Substitutions in a minibinder against a Pseudomonas SMP-30/gluconolactonase/LRE family protein

A strand-borne phenylalanine marked the binding site on the target, an SMP-30/gluconolactonase/LRE family protein from an unclassified Pseudomonas. Its ring lay where a strand and a helix of the 86-residue minibinder both met the surface. All structures and outcomes were computed, each effect coming from a comparison of predicted interfaces, and none was measured.

Target sequence: MVQRIILEGAIFDRSGNLLFCDVSGGRALRLTPDKQLFTVVRLDGLFPGGLAIHKDGRLFIAALTGTFDSGAVLAVNLDSSGMQTIIPVVARYAHNDLVFDAAGGFYFTDFKGTSTEPKGGVCYASPDFQTIKPVVPNLAQTNGIGLSPGGKSL

Starting binder sequence: MSRFEEFLEKLRERFLEVEDRFGETENGTPYYEVTFRQEHGDNTVIFTFRAEYDDPDDKEEAANKFYAQFVEKGFDALEAFLEELS

Structure prediction before any mutation:
Amino acid sequence: MVQRIILEGAIFDRSGNLLFCDVSGGRALRLTPDKQLFTVVRLDGLFPGGLAIHKDGRLFIAALTGTFDSGAVLAVNLDSSGMQTIIPVVARYAHNDLVFDAAGGFYFTDFKGTSTEPKGGVCYASPDFQTIKPVVPNLAQTNGIGLSPGGKSL
Amino acid sequence: MSRFEEFLEKLRERFLEVEDRFGETENGTPYYEVTFRQEHGDNTVIFTFRAEYDDPDDKEEAANKFYAQFVEKGFDALEAFLEELS
């Protein structure tokens, strides 16, 4: 039996680490400058696809449930400590990536929409993560979020 | 043949399938993305690597950014993962 392994979502941090997702394995991985590979976190029932580094140094992870109609955004320190839920599954956003702004809020795509339903689009989570607002009204389809969260070279 | 075209040829020699596309982030930053597939034991490994660039009309910049980042880091990430998998 052939198993499918999906690797994506690679970003760089300022310390020279490359961070990426083992989607099928439910993991966020860190490759150090000396080429050692570490598991930052292993998620239960979530399939991470997008990563971003918050200005406070934490890794933010956008992950979908197995049905791909919902997901979560989680935060964790690069040493694997301090895991926290930022957007819970019960909020019912289907996101696979995120991009921070300078204030520490983030943009993400809610991927649930179709061309005839106003569910898909770009959303913005405020810097304190207490509010989420649509920022691109009722687009039928939106593009994914890029590799360089925060908009700077790595 | 450009250096990037030579690089793509090497990828195609090593991997079963190589597909590329252009896109943009939620804040409009353009990117160039390559997805490739490799067999490794009982596994099919599908790796997607994306590089951002500045000018959406400058595909040579896109290719150069991808090449630099993938050669420096992306290839090492794939190899380290495959070694862990072995």
């Amino acid at each position: 039996m052939v198993q499918r392994i999906i690797l994506e979502g690679a970003i760089f941090d300022r310390s020279g680490n490359l961070l990426f997702c083992d989607v099928s394995g439910g993991r966020a991985l860190r490759l150090t400058p000396d080429k050692q590979l570490f598991t930052v976190v292993r998620l239960d029932g979530l399939f991470p696809g997008g990563l971003a580094i918050h200005k406070d140094g934490r890794l933010f992870i956008a992950a979908l449930t197995g049905t791909f109609d919902s997901g979560a955004v989680l935060a964790v320190n690069l040493d694997s400590s301090g895991m926290q839920t930022i957007i819970p599954v019960v909020a019912r956003y289907a996101h696979n990536d995120l991009v921070f702004d300078a204030a520490g809020g983030f943009y993400f795509t809610d991927f649930k929409g179709t061309s005839t339903e106003p569910k898909g689009g770009v959303c913005y989570a405020s810097p304190d993560f207490q509010t989420i607002k649509p920022v691109v009204p009722n687009l039928a389809q939106t593009n994914g979020i890029g590799l360089s969260p925060g908009g700077k070279s790595l | 043949m450009s250096r990037f075209e030579e690089f793509l040829e090497k990828l195609r020699e090593r991997f079963l399938e190589v597909e590329d596309r252009f896109g943009e982030t939620e804040n409009g930053t353009p990117y160039y993305e390559v997805t490739f597939r490799q067999e490794h034991g009982d596994n099919t490994v599908i790796f997607t690597f994306r590089a951002e660039y500045d000018d959406p009309d400058d595909k040579e910049e896109a290719a150069n950014k991808f090449y630099a980042q993938f050669v420096e880091k992306g290839f090492d990430a794939l190899e380290a993962f495959l070694e862990e998998l072995s």

The binder's third strand paired with the target backbone at Gln3, Ile5 and Leu7. Its second helix lay across target Phe12, the phenylalanine above, and neighbouring nonpolar side chains, while a loop reached target Val99 and Tyr107. Each variant was compared with the working design, the best found up to that point.

The variant Thr48Val + Glu52His + Gly74Glu was expected to be a weaker binder than the starting design. On the third strand, Val48 kept the backbone hydrogen bond to target Leu7 but lost threonine's contact with Glu8. Strand position 52 made no lasting contact in either form, and helix position 74 lost a faint one with target Leu18. The binder moved, breaking its Arg50 salt bridge to target Asp97 and drawing Phe49 and Gln69 off target Phe12. No substitution could be blamed individually.

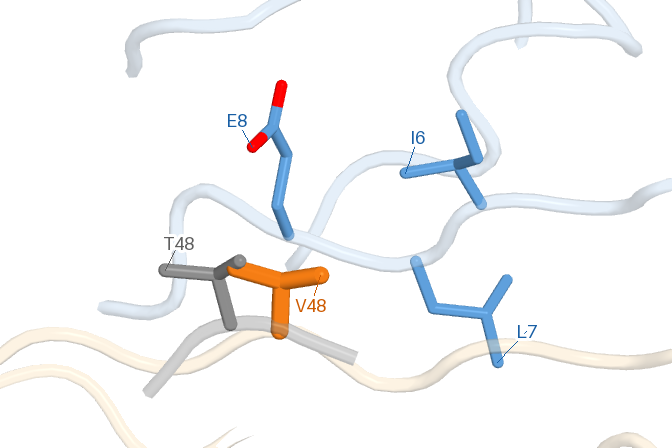
Thr48Val near target Ile6, Leu7 and Glu8, with the old side chain gray, the new one orange and target residues blue. In every panel, a dashed line is a polar contact in that particular model; the text follows the consensus of the predictions, so the two can differ.

Phe47Leu + Ala77Gln + Phe81Tyr was expected to be a much weaker binder, and no reliable binding arrangement emerged. Strand residue Phe47 had rested against target Leu7. On the helix, Ala77 had met target Phe20, and Phe81 had sat among Ile5, Leu7, Asp22 and Leu29. Adding polar groups to this largely nonpolar face may have been costly, though the substitutions were not separated.

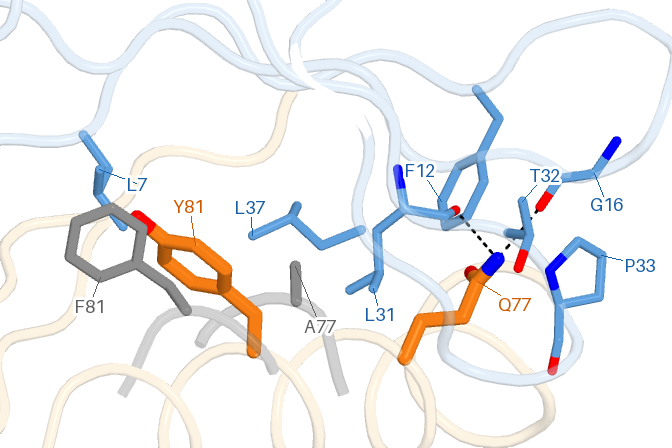
Phe81Tyr and Ala77Gln, with target residues including Leu7, Phe12, Leu31 and Leu37.

A much weaker binder was also expected from Glu26Phe + Thr44Trp + Phe81Gly, which could not be placed with confidence. Loop residue Glu26 had touched target Tyr107 and Thr109, and strand residue Thr44 had made backbone hydrogen bonds to Gln3 and Ile5. Glycine at 81 removed a large nonpolar side chain and tends to destabilise helices, a plausible cause, although either new ring could have contributed.

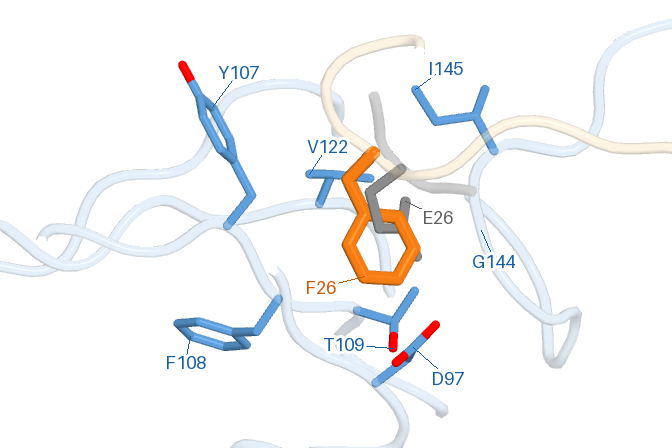
Glu26Phe near target Asp97, Tyr107, Thr109 and Val122.

Phe81Ile alone was expected to make a far weaker binder. Where the phenylalanine had fitted against target Ile5, Leu7, Asp22 and Leu29, isoleucine only grazed Ile5, Arg27, Leu29 and Leu37. The binder shifted, and its strand lost side-chain contacts with target Ile5, Leu7 and Phe12. Nonpolar character was apparently insufficient here without the reach and flat shape of the ring.

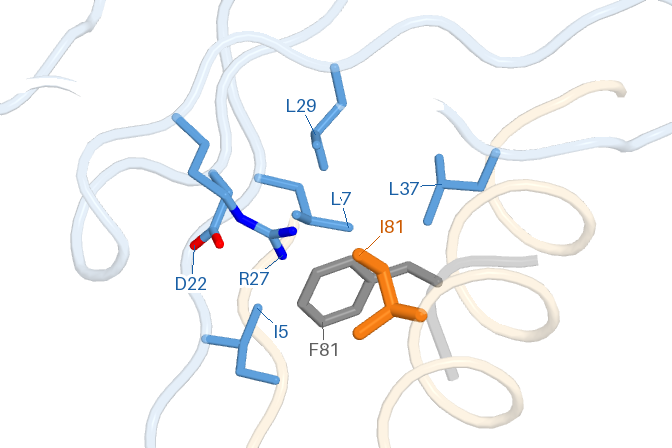
Phe81Ile among target Ile5, Leu7, Asp22, Arg27, Leu29 and Leu37.

With Asp76Asn, the design was expected to be about as strong a binder as before. This helix residue still lay against target Lys35, but the neutral amide could not form the salt bridge. The ion pair seemed to add little, as is common where water competes for charges. Asp76 was retained.

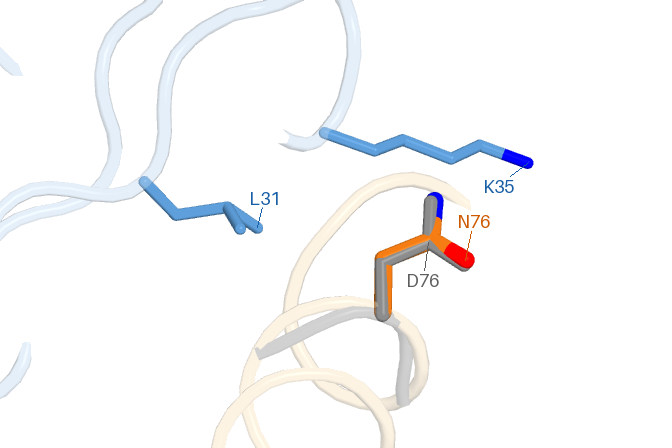
Asp76Asn beside target Leu31 and Lys35.

The Glu84Arg variant was expected to be a much weaker binder, with no dependable placement on the target. Glu84, near the end of the second helix, had formed a salt bridge with target Arg27. Reversing the charge probably turned that attraction into repulsion.

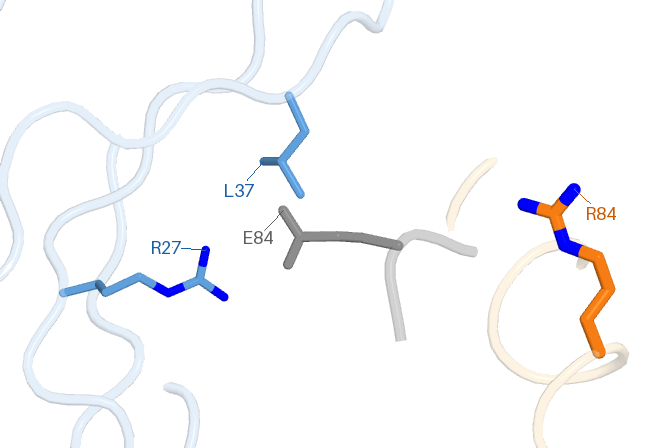
Glu84Arg near target Arg27 and Leu37, with the variant overlaid on the earlier design's pose.

Lys73Trp was expected to give a stronger binder and became the working design. The lysine, on the second helix, had touched only target Phe12. Tryptophan kept that contact and extended across Gly16, Leu18, Leu31, Thr32 and Pro33. Its broad indole ring likely buried nonpolar surface that the slender, charged lysine had left open, outweighing the loss of the Phe12 contacts made by binder Phe49 and Gln69.

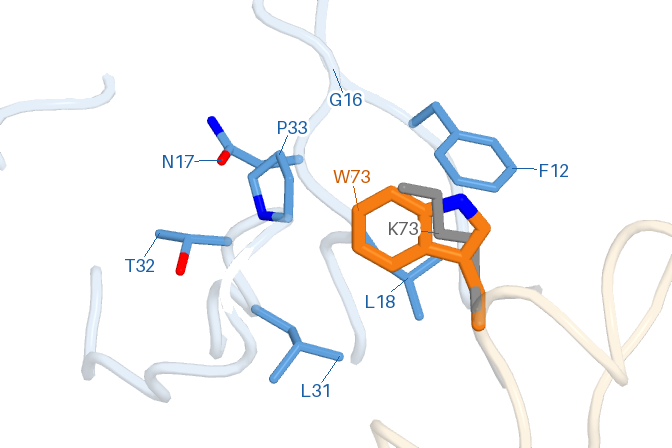
Lys73Trp with target Phe12, Gly16, Leu18, Leu31, Thr32 and Pro33.

Adding Ala51Leu was expected to yield neither a stronger nor a weaker binder. Neither side chain at this third-strand position engaged the target consistently. Binder Gln69 regained its contact with target Phe12 without evident benefit, and the substitution was not carried forward.

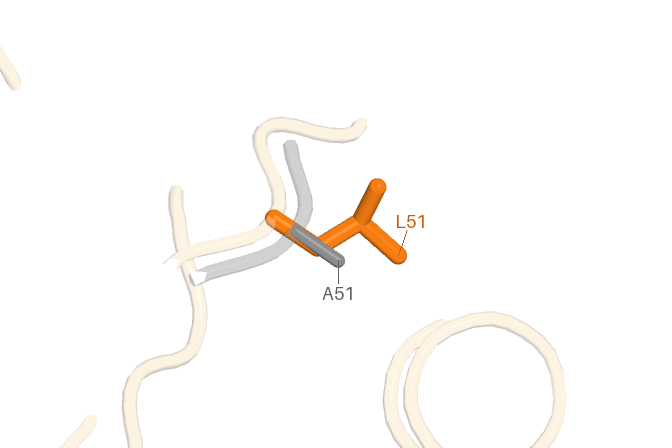
Ala51Leu, with no target residue close enough to be drawn.

Glu26Gly + Phe47Met + Glu52Tyr was expected to be a stronger binder, and all three substitutions joined Trp73 in the working design. Loop residue Glu26 had contacted target Tyr107, Phe108 and Val122 and hydrogen-bonded to Thr109, but it had also sat close to the negative Asp97. Glycine removed that like-charge pairing and only brushed Val99, Tyr107, Val122 and Gln141. On the strand, Met47 preserved the contact with target Leu7, while position 52 remained out of steady contact. The binder settled differently, parting Phe49 from target Leu18 and Trp73 from Gly16. Relief of repulsion may explain the gain, but no variant isolated it.

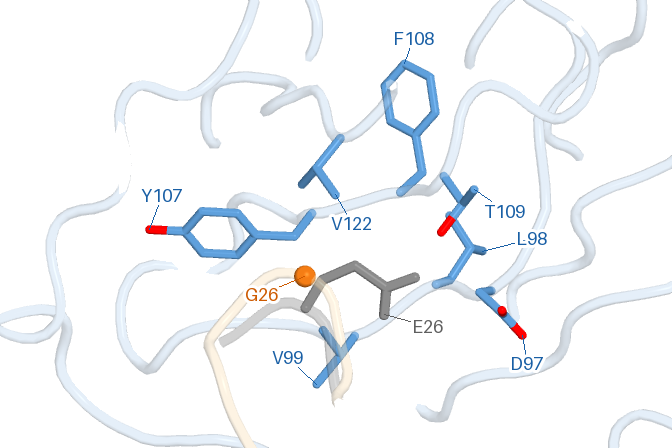
Glu26Gly near target Asp97, Val99, Tyr107, Thr109 and Val122.

The combination Asp42Glu + Asp54Tyr + Ala80Gly was expected to be a far weaker binder. The binder adopted a different pose, in which the backbone of loop residue 42 bonded to target Met1 instead of Gln3. Tyr54, in another loop, gained a contact with target Ala140. On the helix, Ala80 had rested against target Leu37, whereas glycine scarcely reached Leu31 or Leu37. Altered strand pairing and the missing methyl group were both possible causes.

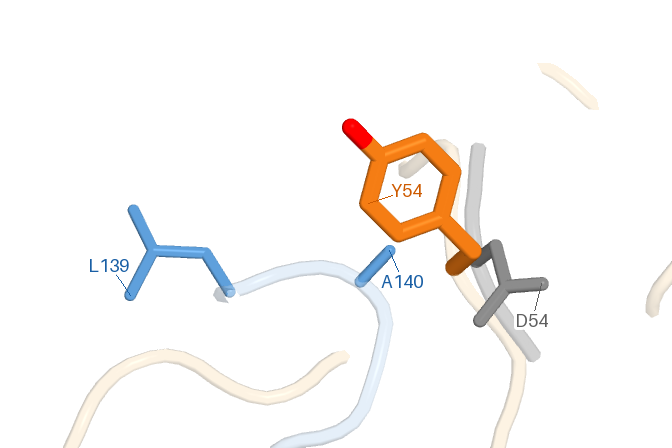
Asp54Tyr near target Leu139 and Ala140, with the old binder overlaid on the new pose.

Asn27Leu was expected to produce a weaker binder. In the loop, asparagine had lain against target Val99 and Tyr107; leucine kept Tyr107 but exchanged Val99 for Val122 and Ile145. As the binder moved, Thr25 met target Gly144 and Asp54 hydrogen-bonded to Ser148, but the Arg50 salt bridge to target Asp97 broke. The new nonpolar contacts may have drawn the binder out of a more favorable position.

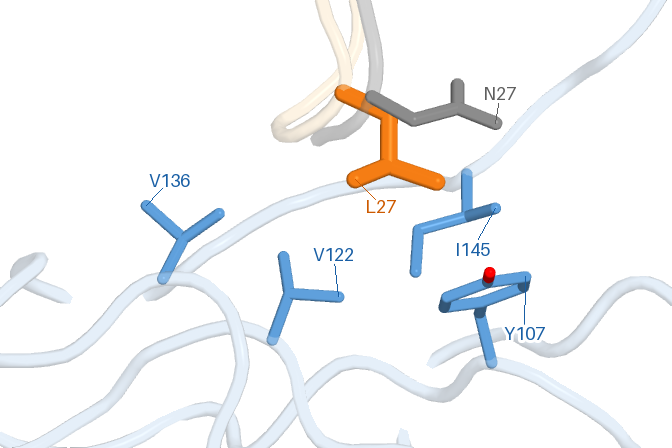
Asn27Leu with target Tyr107, Val122, Val136 and Ile145, the old binder overlaid on the new pose.

Ala51Leu, now made in the design carrying Gly26, Met47 and Tyr52, was expected to be a much weaker binder. The strand position again had no consistent target partner. The binder nevertheless moved, losing the contacts of Phe49 with target Ala10, Arg50 with Asp97 and Trp73 with Leu31. Direct contacts did not explain why this substitution had been tolerated earlier; its effect apparently depended on the surrounding sequence.

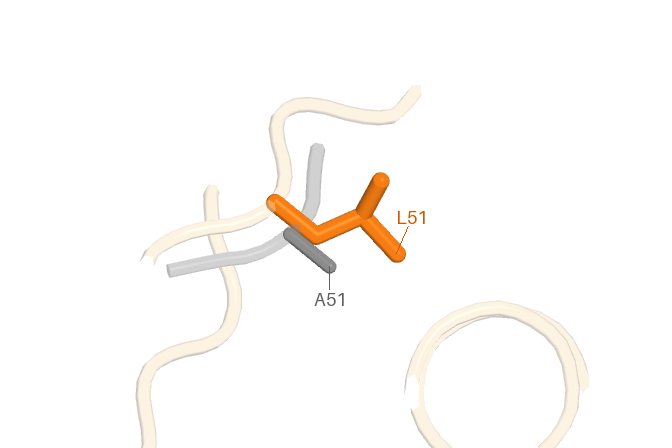
Ala51Leu, with the old binder overlaid on the new pose and no target residue near enough to draw.

For Phe49Leu + Arg50Lys + Glu84Leu, the expectation was a far weaker binder. The binder was displaced, and on its strand Leu49 hardly reached target Ala10, which phenylalanine had contacted. Lys50 kept the positive charge but not the salt bridge to target Asp97. On the helix, Leu84 touched target Leu37 in place of the salt bridge to Arg27. The result agreed with a need for those ion pairs, without showing which loss mattered most.

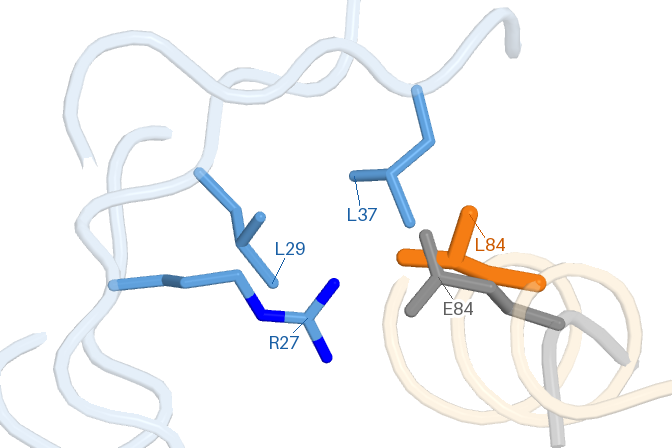
Glu84Leu near target Arg27, Leu29 and Leu37.

Gln69Glu was expected to make a much weaker binder. The helix glutamine had only skimmed target Phe12, and glutamate made no lasting contact. The paired strand slipped by two residues: binder Thr44 now bonded to target Met1 and Ile46 to Gln3, while the original Asp42 bond to Gln3 and Thr44 bond to Ile5 disappeared. A charge near the nonpolar patch may have been unfavorable, but so light a contact did not readily explain the rearrangement.

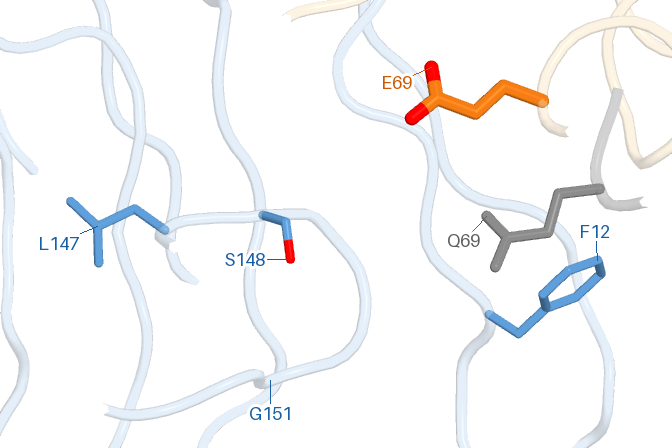
Gln69Glu with target Phe12, Leu147, Ser148 and Gly151.

A far weaker binder was likewise expected from Glu72Tyr. This helix position traded a marginal contact with target Lys35 for an equally marginal one with Phe12. The same strand slippage appeared, with binder Met47 now against target Ile5. The loss seemed tied to the altered pairing, which the local contacts did not account for.

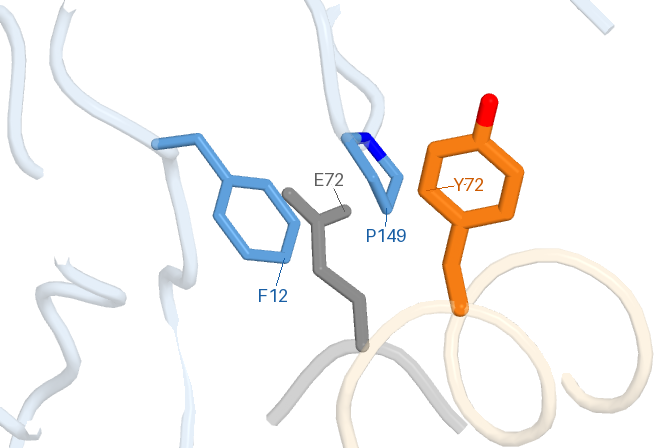
Glu72Tyr near target Phe12 and Pro149, with the old binder overlaid on the new pose.

The Asp42Met variant was expected to be a much weaker binder. The loop residue lost its backbone hydrogen bond to target Gln3 and made only glancing contact with Met1. The strand slipped again, separating binder Asn43 and Thr44 from target Ile5, and Val45 from Leu7. Because the variant containing Glu42 had also lost the Gln3 bond, the short aspartate may have helped shape the turn leading into the strand.

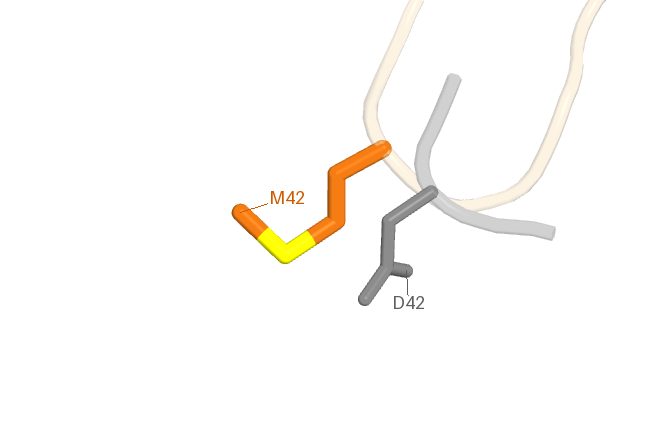
Asp42Met, with the old binder overlaid on the new pose and no target residue within drawing distance.

The best design overall carried Glu26Gly + Phe47Met + Glu52Tyr + Lys73Trp. It was expected to be a stronger binder than the starting design, and its interface was predicted with confidence.

Final binder sequence: MSRFEEFLEKLRERFLEVEDRFGETGNGTPYYEVTFRQEHGDNTVIMTFRAYYDDPDDKEEAANKFYAQFVEWGFDALEAFLEELS

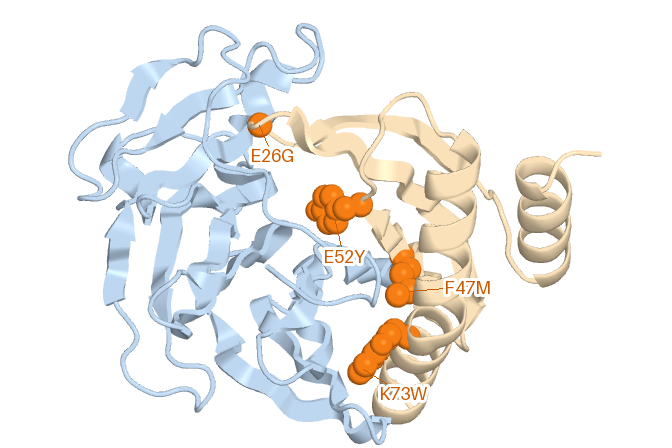
The final complex, with the target pale blue, the binder pale orange and side chains that differ from the start as orange spheres.

Overall, the predictions favored binder residues 42 to 48 paired in their original register with target Gln3, Ile5 and Leu7, with aspartate at 42 and a nonpolar side chain such as methionine at 47. On the helix, they favored tryptophan at 73 over the patch around target Phe12, Leu18 and Leu31, and phenylalanine at 81 against Ile5, Leu7 and Leu29. Small alanines at 77 and 80 and Phe49 on the strand accompanied these, although none was tested alone. Glu84 opposite target Arg27 was preferred, and every variant seen to lose the Arg50 salt bridge to target Asp97 was predicted to be weaker, whereas the charge at 76 was dispensable. In the loop, the predictions favored asparagine over leucine at 27 and, tentatively, no acid at 26. They disfavored a smaller side chain at 81, a positive charge at 84 and, in the final sequence, Leu51, Glu69, Tyr72 or Met42, each of which displaced the binder despite having little or no contact with the target.